# Side-chain replacements in an antibody Fv directed at a DUF1893 protein

The starting design is an antibody Fv whose heavy-chain (HC) and light-chain (LC) loops sit across helices and an adjoining loop of the DUF1893 domain-containing protein from an Oscillospiraceae bacterium. All structures and binding outcomes here are computed, not measured.

Target: MSVNLTKAREILAGGGFTFAAFNGETALTDDRRGVKPLLDILDRGETLRGFSAADKVVGKAAAFLYVLLDVNEIYADVISGHALSVLEEHNVHAEYSVLTEAVKNRAGTGFCPMETAVLGENVPESALEKIRAEIIELSRNKN

Starting design: VH: EVQLLESGGGLVQPGGSLRLSCAASGFTLSSYLMAWVRQAPGKGLEWVSLLGYSRDRTYYADSVKGRFTISRDNSKNTLFLQMNRLRVEDTAVYFCVRLNFDKPGAFDLWGRGTLVTVSS VL: DIQMTQSPSTLSASVGDRVTMTCRASQTVLSYLAWYQQKPGKAPKLLIYQASSLQSGIPSRFSGSGSGTEFTLTISSLQPDDVATYYCQQSGSGYTFGLGTKVEIK

Backbone model:
Amino acid sequence: MSVNLTKAREILAGGGFTFAAFNGETALTDDRRGVKPLLDILDRGETLRGFSAADKVVGKAAAFLYVLLDVNEIYADVISGHALSVLEEHNVHAEYSVLTEAVKNRAGTGFCPMETAVLGENVPESALEKIRAEIIELSRNKN
Amino acid sequence: EVQLLESGGGLVQPGGSLRLSCAASGFTLSSYLMAWVRQAPGKGLEWVSLLGYSRDRTYYADSVKGRFTISRDNSKNTLFLQMNRLRVEDTAVYFCVRLNFDKPGAFDLWGRGTLVTVSS
Amino acid sequence: DIQMTQSPSTLSASVGDRVTMTCRASQTVLSYLAWYQQKPGKAPKLLIYQASSLQSGIPSRFSGSGSGTEFTLTISSLQPDDVATYYCQQSGSGYTFGLGTKVEIK
């Protein structure tokens, strides 16, 4: 485990964060669930190039976003097999505590809607289209 | 008016090279996913290549991987397909196409196509 | 690789008829299916995206339905302008087109 990844992991564990990243100088943190922290970085035109990231839960959707963000490496408390396959295919080193078959909703009754939307995807850019469309759909359904 | 216009097709011998261009007007090409789709004479449609948004991420059908290169020039608002080591089975009309994220995976804008004929 | 099977390959009907054609995927594509119309010598034109959403500028006589592996395009009242070949295309995984349904008028 690299020095940067160790530090990102410590930051994740030390706060109420769902996401932390460190590049040796700058730390990024976020406490929002799902893919929104990563999507916001992308939408600002920013990258995670040079960063090691630590994350509570990495599903396939998050994995595609990490690939598009050019992250150096990740650690996940929980990672799905689908996510691991995406990261491996795109040469992103991943470490994890728990490997699960799939990321489920918080109630444990079915797949996360974001995971369902990208389940068959193999192209990060195509996945991003589906992730953005799902975010819009979810915001309509909340009201 | 929003349109795509392909050029650069023609007759080429097997093993030769050709470079297709697709000029976009009425929209900024780099704001969309852009792709190439081809249609052999009298046949159906086949996706060929995809170019990502603001990065040089490129994707290819297995049939063309290693031989074709997709790229763009933002200053000319133009998409390219460099085709090397052409084969008879690459003979097709080549369409430049656009994807829009609010219609995931659908090609909402098509050029008129340019014919590539690979023949001895 | 997801394969798309369209049927029928050719369909003949009279002006005013309700016309239905089908598209079957070898694996689920959820609702990531589009329909295109292509006339001879022209580029395809998007009709339906996400299985059932009508593209802007397309007549309301066109409709799409289905999800998963089975999809249907319907023309409620066939017009002479609808003589064309119709292609389905999945985008659940990659981009794969069916071989087309050619629609003719009797």

Numbering is sequential along each chain, and residues without an HC or LC prefix belong to the target. The heavy chain covers Glu125 and Glu129, with HC Arg57 forming a salt bridge to the former. The light chain meets Lys130 and the stretch from Thr116 to Asn122.

## CDR-H3 and its neighbors

As long as HC Phe101→His and LC Gly92→Phe are included, the binder is predicted to outbind the running best, here the starting design. LC Phe92 keeps the backbone hydrogen bond to Lys130 and adds packing against Leu119 and Gly120. HC His101 stays on Glu129 but leaves Arg132, while HC Tyr53 gains a hydrogen bond to Glu129. The added nonpolar contact plausibly helps, although neither replacement is isolated. Both are carried forward.

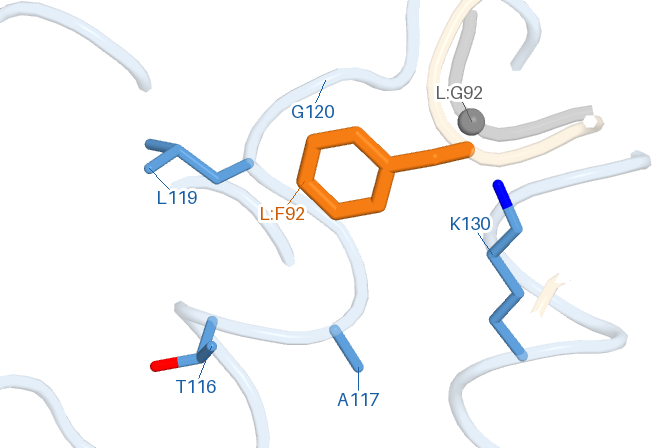
LC Gly92→Phe near Leu119, Gly120 and Lys130, with the old side chain gray, the new one orange and target residues blue. Each close-up shows one of several predicted models, with close polar atoms joined by dashes; the text goes by what most predictions agree on, which may be fewer bonds.

If HC Pro104→His is made, binding is predicted to be poorer. Proline rests against Glu129, whereas histidine only grazes Ala133. Losing the proline ring may also loosen the loop, and the replacement is dropped.

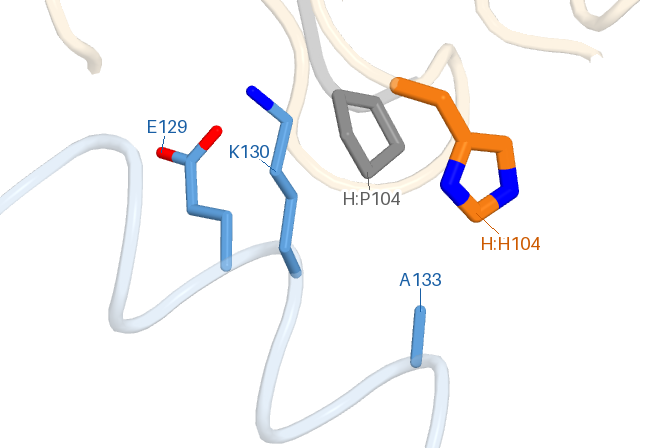
HC Pro104→His near Glu129, Lys130 and Ala133.

For the candidate with HC Gly52→His and HC Asn100→Ser, predicted affinity falls sharply relative to the running best. The original residues only brush Glu125 and Glu129, respectively. The candidate cannot be placed reliably on the target, so contacts do not explain the loss, and it is set aside.

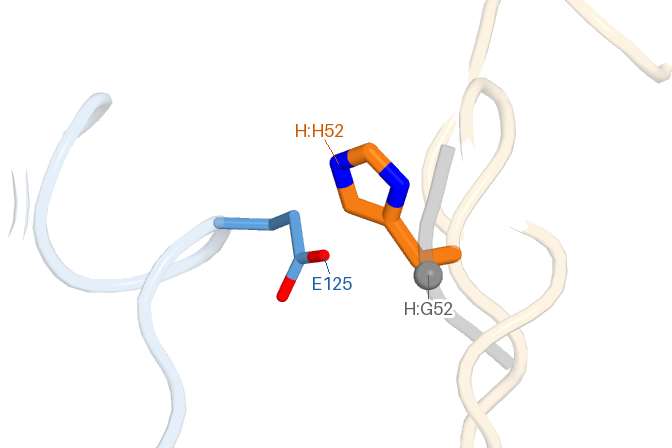
HC Gly52→His near Glu125.

## CDR-L3 and the Gly120–Val123 loop

Once LC Gly94→Phe is in the sequence, affinity is expected to be much higher. Glycine makes no stable contact, while phenylalanine lies against Asn122 and Val123, probably burying exposed loop surface. HC Leu50 also reaches Val123. HC Tyr53 trades its Glu129 bond for a backbone hydrogen bond with Glu125, and HC Arg57 loses its Glu125 salt bridge. This candidate becomes the running best.

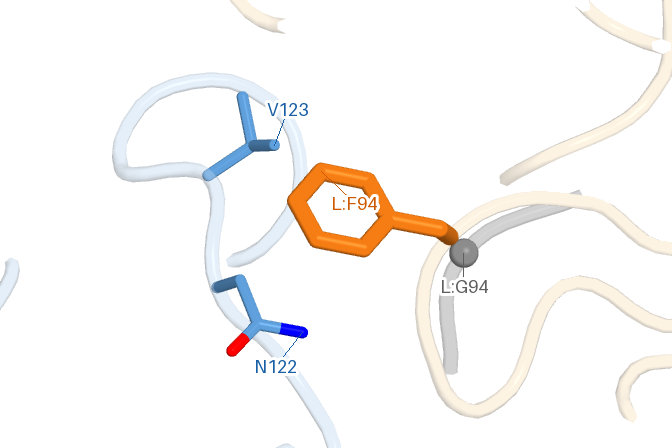
LC Gly94→Phe near Asn122 and Val123.

Applied to the running best, HC Tyr59→Gly with LC Ser93→Asn strongly disfavors predicted binding. The replacements remove a ring that covers Val123 and a serine that hydrogen-bonds to Asn122 and the Gly120 backbone. Either loss could matter, but no dependable binding geometry emerges. Neither replacement is kept.

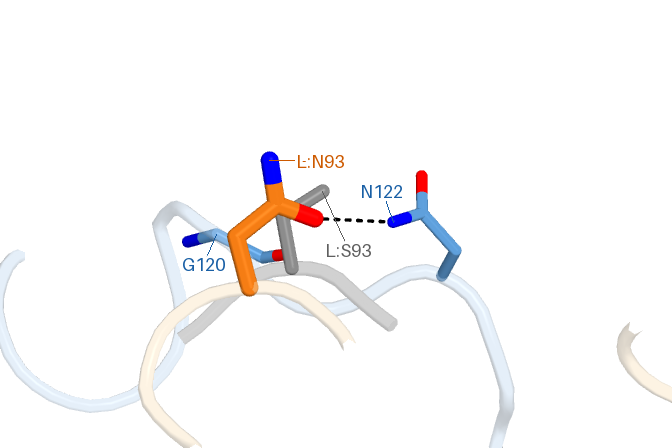
LC Ser93→Asn near Gly120 and Asn122.

## CDR-H2 at Glu125

HC Gly52→Ser and HC Tyr53→Ser, applied together, yield a binder modelled as looser. HC Ser52 and HC Ser54 gain hydrogen bonds to Glu125, but HC Ser53 scarcely reaches this glutamate, against which the tyrosine packs. Light-chain bonds to Ala117 and Asn122 also disappear. The new polar contacts apparently do not compensate, and the running best stands.

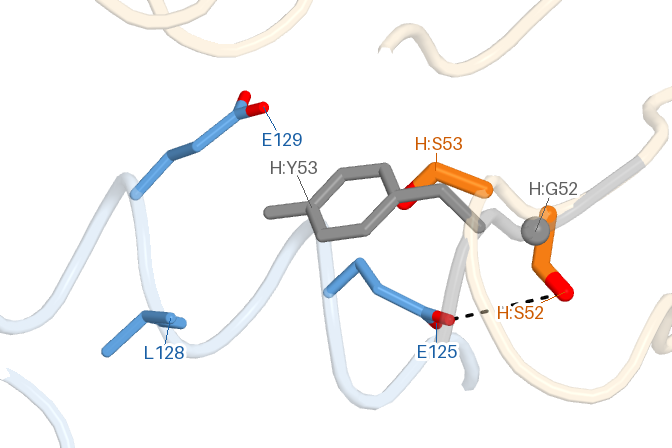
HC Tyr53→Ser and HC Gly52→Ser near Glu125, Leu128 and Glu129.

As long as HC Tyr53→Phe and LC Ser93→Ala are included, the binder is expected to underperform the running best by a wide margin. Each replacement deletes a hydroxyl. Phenylalanine preserves the Glu125 contacts, whereas alanine touches Gly120 without bonding to it or to Asn122. That suggests a role for the serine hydroxyl, but HC Ser54 also leaves Glu125 and HC Arg55 loses a salt bridge to Asp70. The pair is discarded.

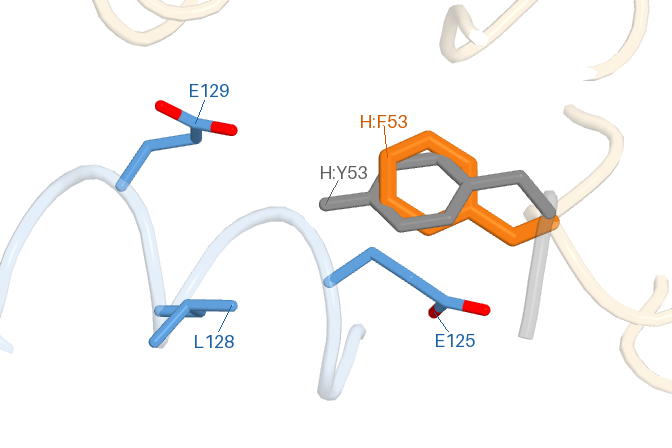
HC Tyr53→Phe near Glu125, Leu128 and Glu129.

## The light chain along Thr116–Asn122

If LC Phe92→Gly and LC Ser93→Pro are made, binding is predicted to be much poorer. Glycine lacks the ring that covers Leu119 and Gly120, and proline lacks the serine hydroxyl and restricts the backbone. The modelled complex is too uncertain to show new contacts, and neither change is retained.

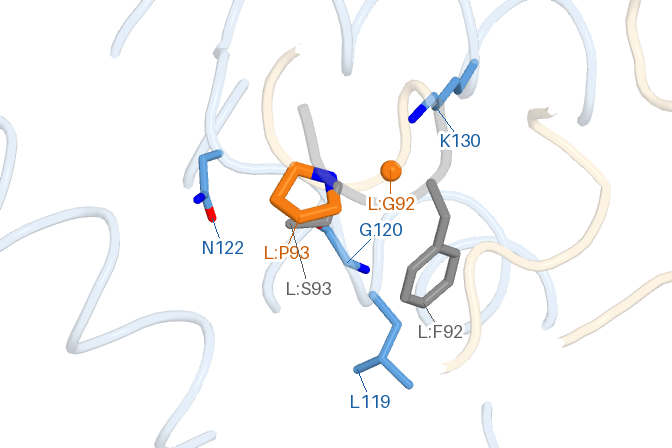
LC Phe92→Gly and LC Ser93→Pro near Leu119, Gly120 and Asn122.

For the candidate with LC Leu30→Phe and LC Ser93→Pro, computed affinity falls steeply. The original leucine rests on Thr116, but this candidate also lacks a reliable placement and is dropped. The shared proline is a reasonable suspect, although it is not examined alone.

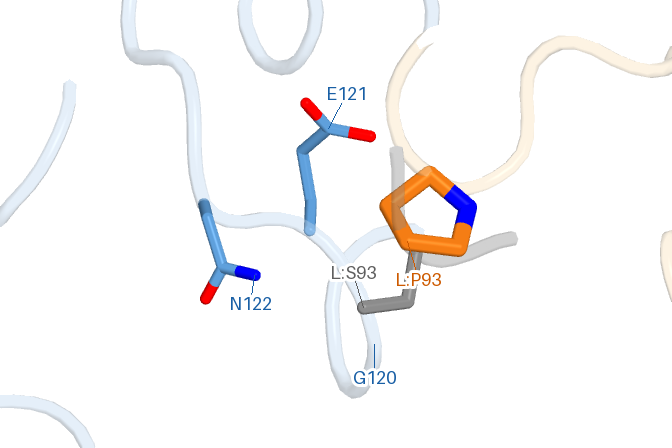
LC Ser93→Pro near Gly120, Glu121 and Asn122.

## CDR-H2 between Leu68 and Glu129

Once HC Ser54→Ile and LC Ser31→Lys are in the sequence, predicted affinity is higher. Isoleucine keeps the Glu125 contacts and extends to nonpolar Leu68. Lysine forms a salt bridge with Glu134, where serine has no lasting contact. HC Arg55 gains contacts with Leu68 and Glu125, and HC Tyr53 again bonds to Glu129. Hydrophobic packing and charge pairing may each contribute, and both replacements enter the running best.

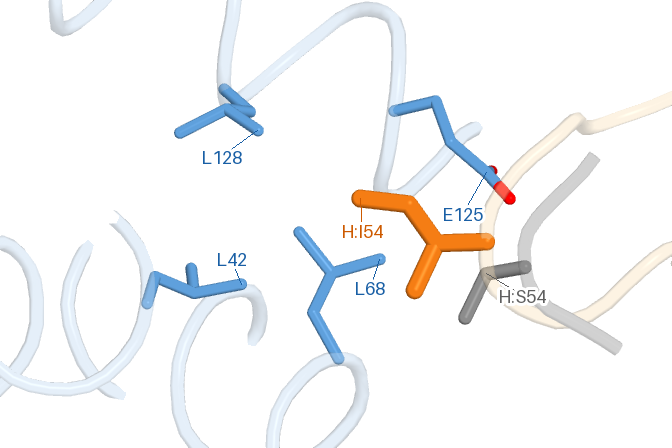
HC Ser54→Ile near Leu42, Leu68, Glu125 and Leu128.

Applied to the running best, HC Tyr53→Trp is predicted to disfavor binding. Tryptophan holds Glu125 and reaches Leu128 but forfeits the Glu129 hydrogen bond, while HC Arg55 loses Leu68 and Glu125. Extra ring surface seems a poor substitute for the hydroxyl, so tyrosine stays.

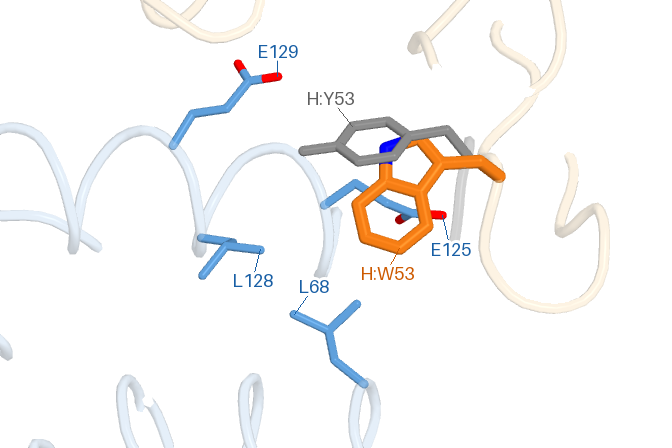
HC Tyr53→Trp near Glu125, Leu128 and Glu129.

HC Ile54→His and HC Arg57→Lys, applied together, yield a binder computed to be about equivalent to the running best. Histidine keeps the isoleucine's contacts and adds hydrogen bonds to Asp70 and the Val67 backbone. Lysine preserves the arginine's Glu89 salt bridge and His90 packing, but not its hydrogen bond to His90. HC Tyr53 and HC Arg55 also lose contacts. Gains and losses may cancel, and the running best is unchanged.

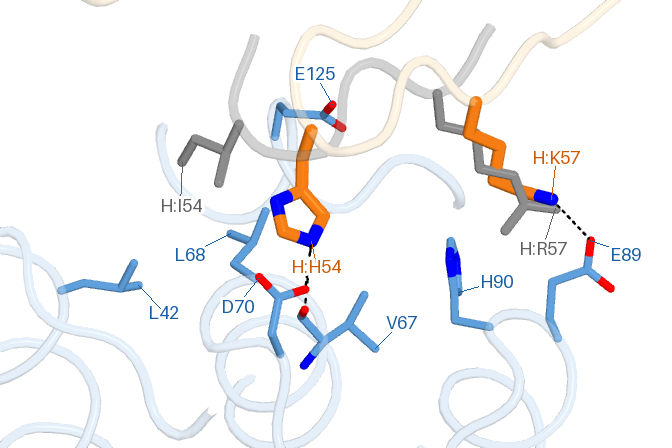
HC Ile54→His and HC Arg57→Lys near Val67, Leu68, Asp70, Glu89 and His90.

## Around the Glu125–Lys130 helix

As long as HC Tyr53→Lys and LC Ser91→Asn are included, the binder is predicted to fall far short of the running best. Lysine stays on Glu125 but forms no salt bridge and loses the Glu129 bond, and CDR-H2 packing against Leu68 is lost. Asparagine retains the backbone bond to Lys130. The lost contacts lie in the heavy chain, though either replacement could be responsible, and neither is kept.

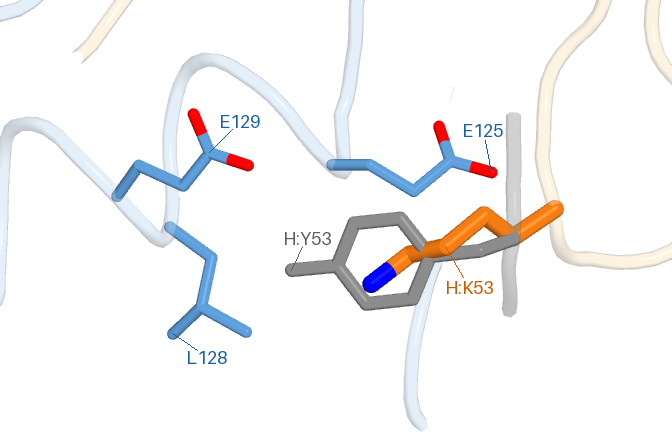
HC Tyr53→Lys near Glu125, Leu128 and Glu129.

If HC Leu33→Val and LC Tyr32→Phe are made, binding is expected to be poorer. The shorter valine reaches Glu125 but no longer Ser126. Phenylalanine lies against Ala117 and Lys130 but cannot bond to the Ala117 backbone. The bond from HC Tyr53 to Glu129 and the salt bridge from LC Lys31 to Glu134 also lapse, suggesting that small trims disturb the wider fit. The pair is dropped.

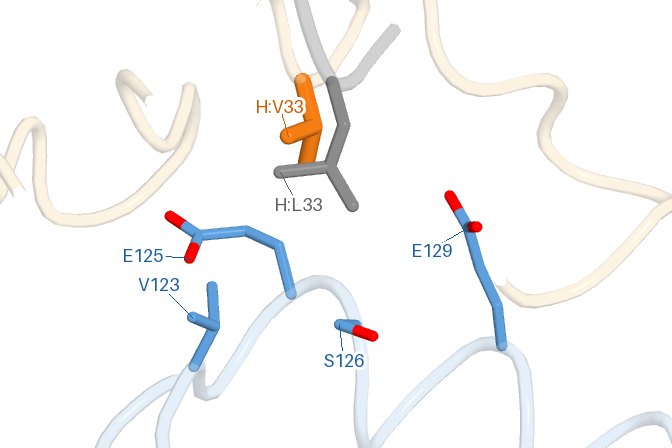
HC Leu33→Val near Val123, Glu125 and Ser126.

For the HC Tyr53→Gly candidate, predicted affinity falls far below that of the running best. Glycine hardly meets Glu125 and offers nothing to Glu129, while HC Arg55 loses Leu68 and Glu125. The tyrosine probably supports its neighbors as well as making its own contacts, and it is retained.

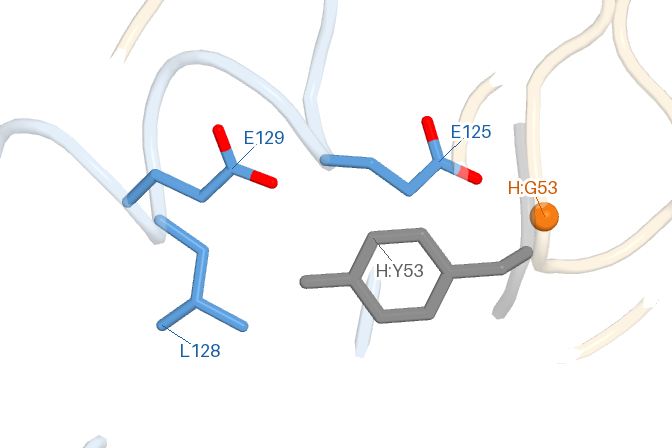
HC Tyr53→Gly near Glu125, Leu128 and Glu129.

## The whole interface

The best design overall carries HC Ser54→Ile, HC Phe101→His, LC Ser31→Lys, LC Gly92→Phe and LC Gly94→Phe. It is predicted to bind far better than the starting design, with a confidently modelled interface.

Final design: VH: EVQLLESGGGLVQPGGSLRLSCAASGFTLSSYLMAWVRQAPGKGLEWVSLLGYIRDRTYYADSVKGRFTISRDNSKNTLFLQMNRLRVEDTAVYFCVRLNHDKPGAFDLWGRGTLVTVSS VL: DIQMTQSPSTLSASVGDRVTMTCRASQTVLKYLAWYQQKPGKAPKLLIYQASSLQSGIPSRFSGSGSGTEFTLTISSLQPDDVATYYCQQSFSFYTFGLGTKVEIK

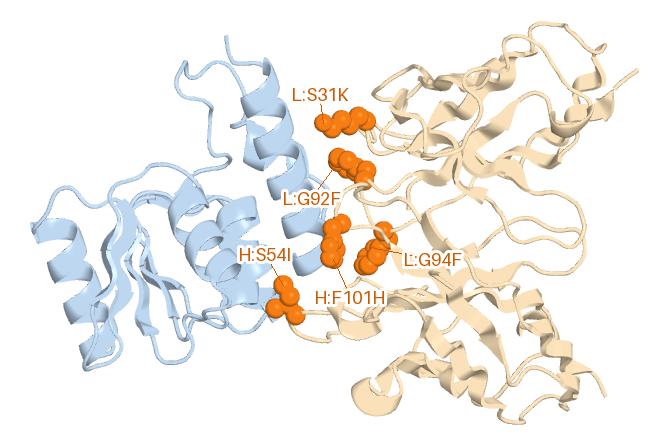
The final complex, with the target pale blue, the binder pale orange and side chains that differ from the start as orange spheres.

The predictions favor aromatic cover of the target's Leu119–Val123 loop by LC Phe92 and LC Phe94, with only the latter's benefit shown in isolation. Between them, they favor the small hydrogen-bonding LC Ser93, although every change there comes with another replacement. Along the Glu125–Lys130 helix, they favor HC Tyr53 for both packing and hydrogen bonding, and compact HC Pro104. Paired replacements lend less direct support to nonpolar HC Leu33 and HC Ile54, the hydroxyl of LC Tyr32, and positive LC Lys31 opposite Glu134. HC His54 with HC Lys57 is tolerated.

The predictions argue against shrinking or enlarging HC Tyr53, putting histidine in place of HC Pro104, or disturbing LC Ser93.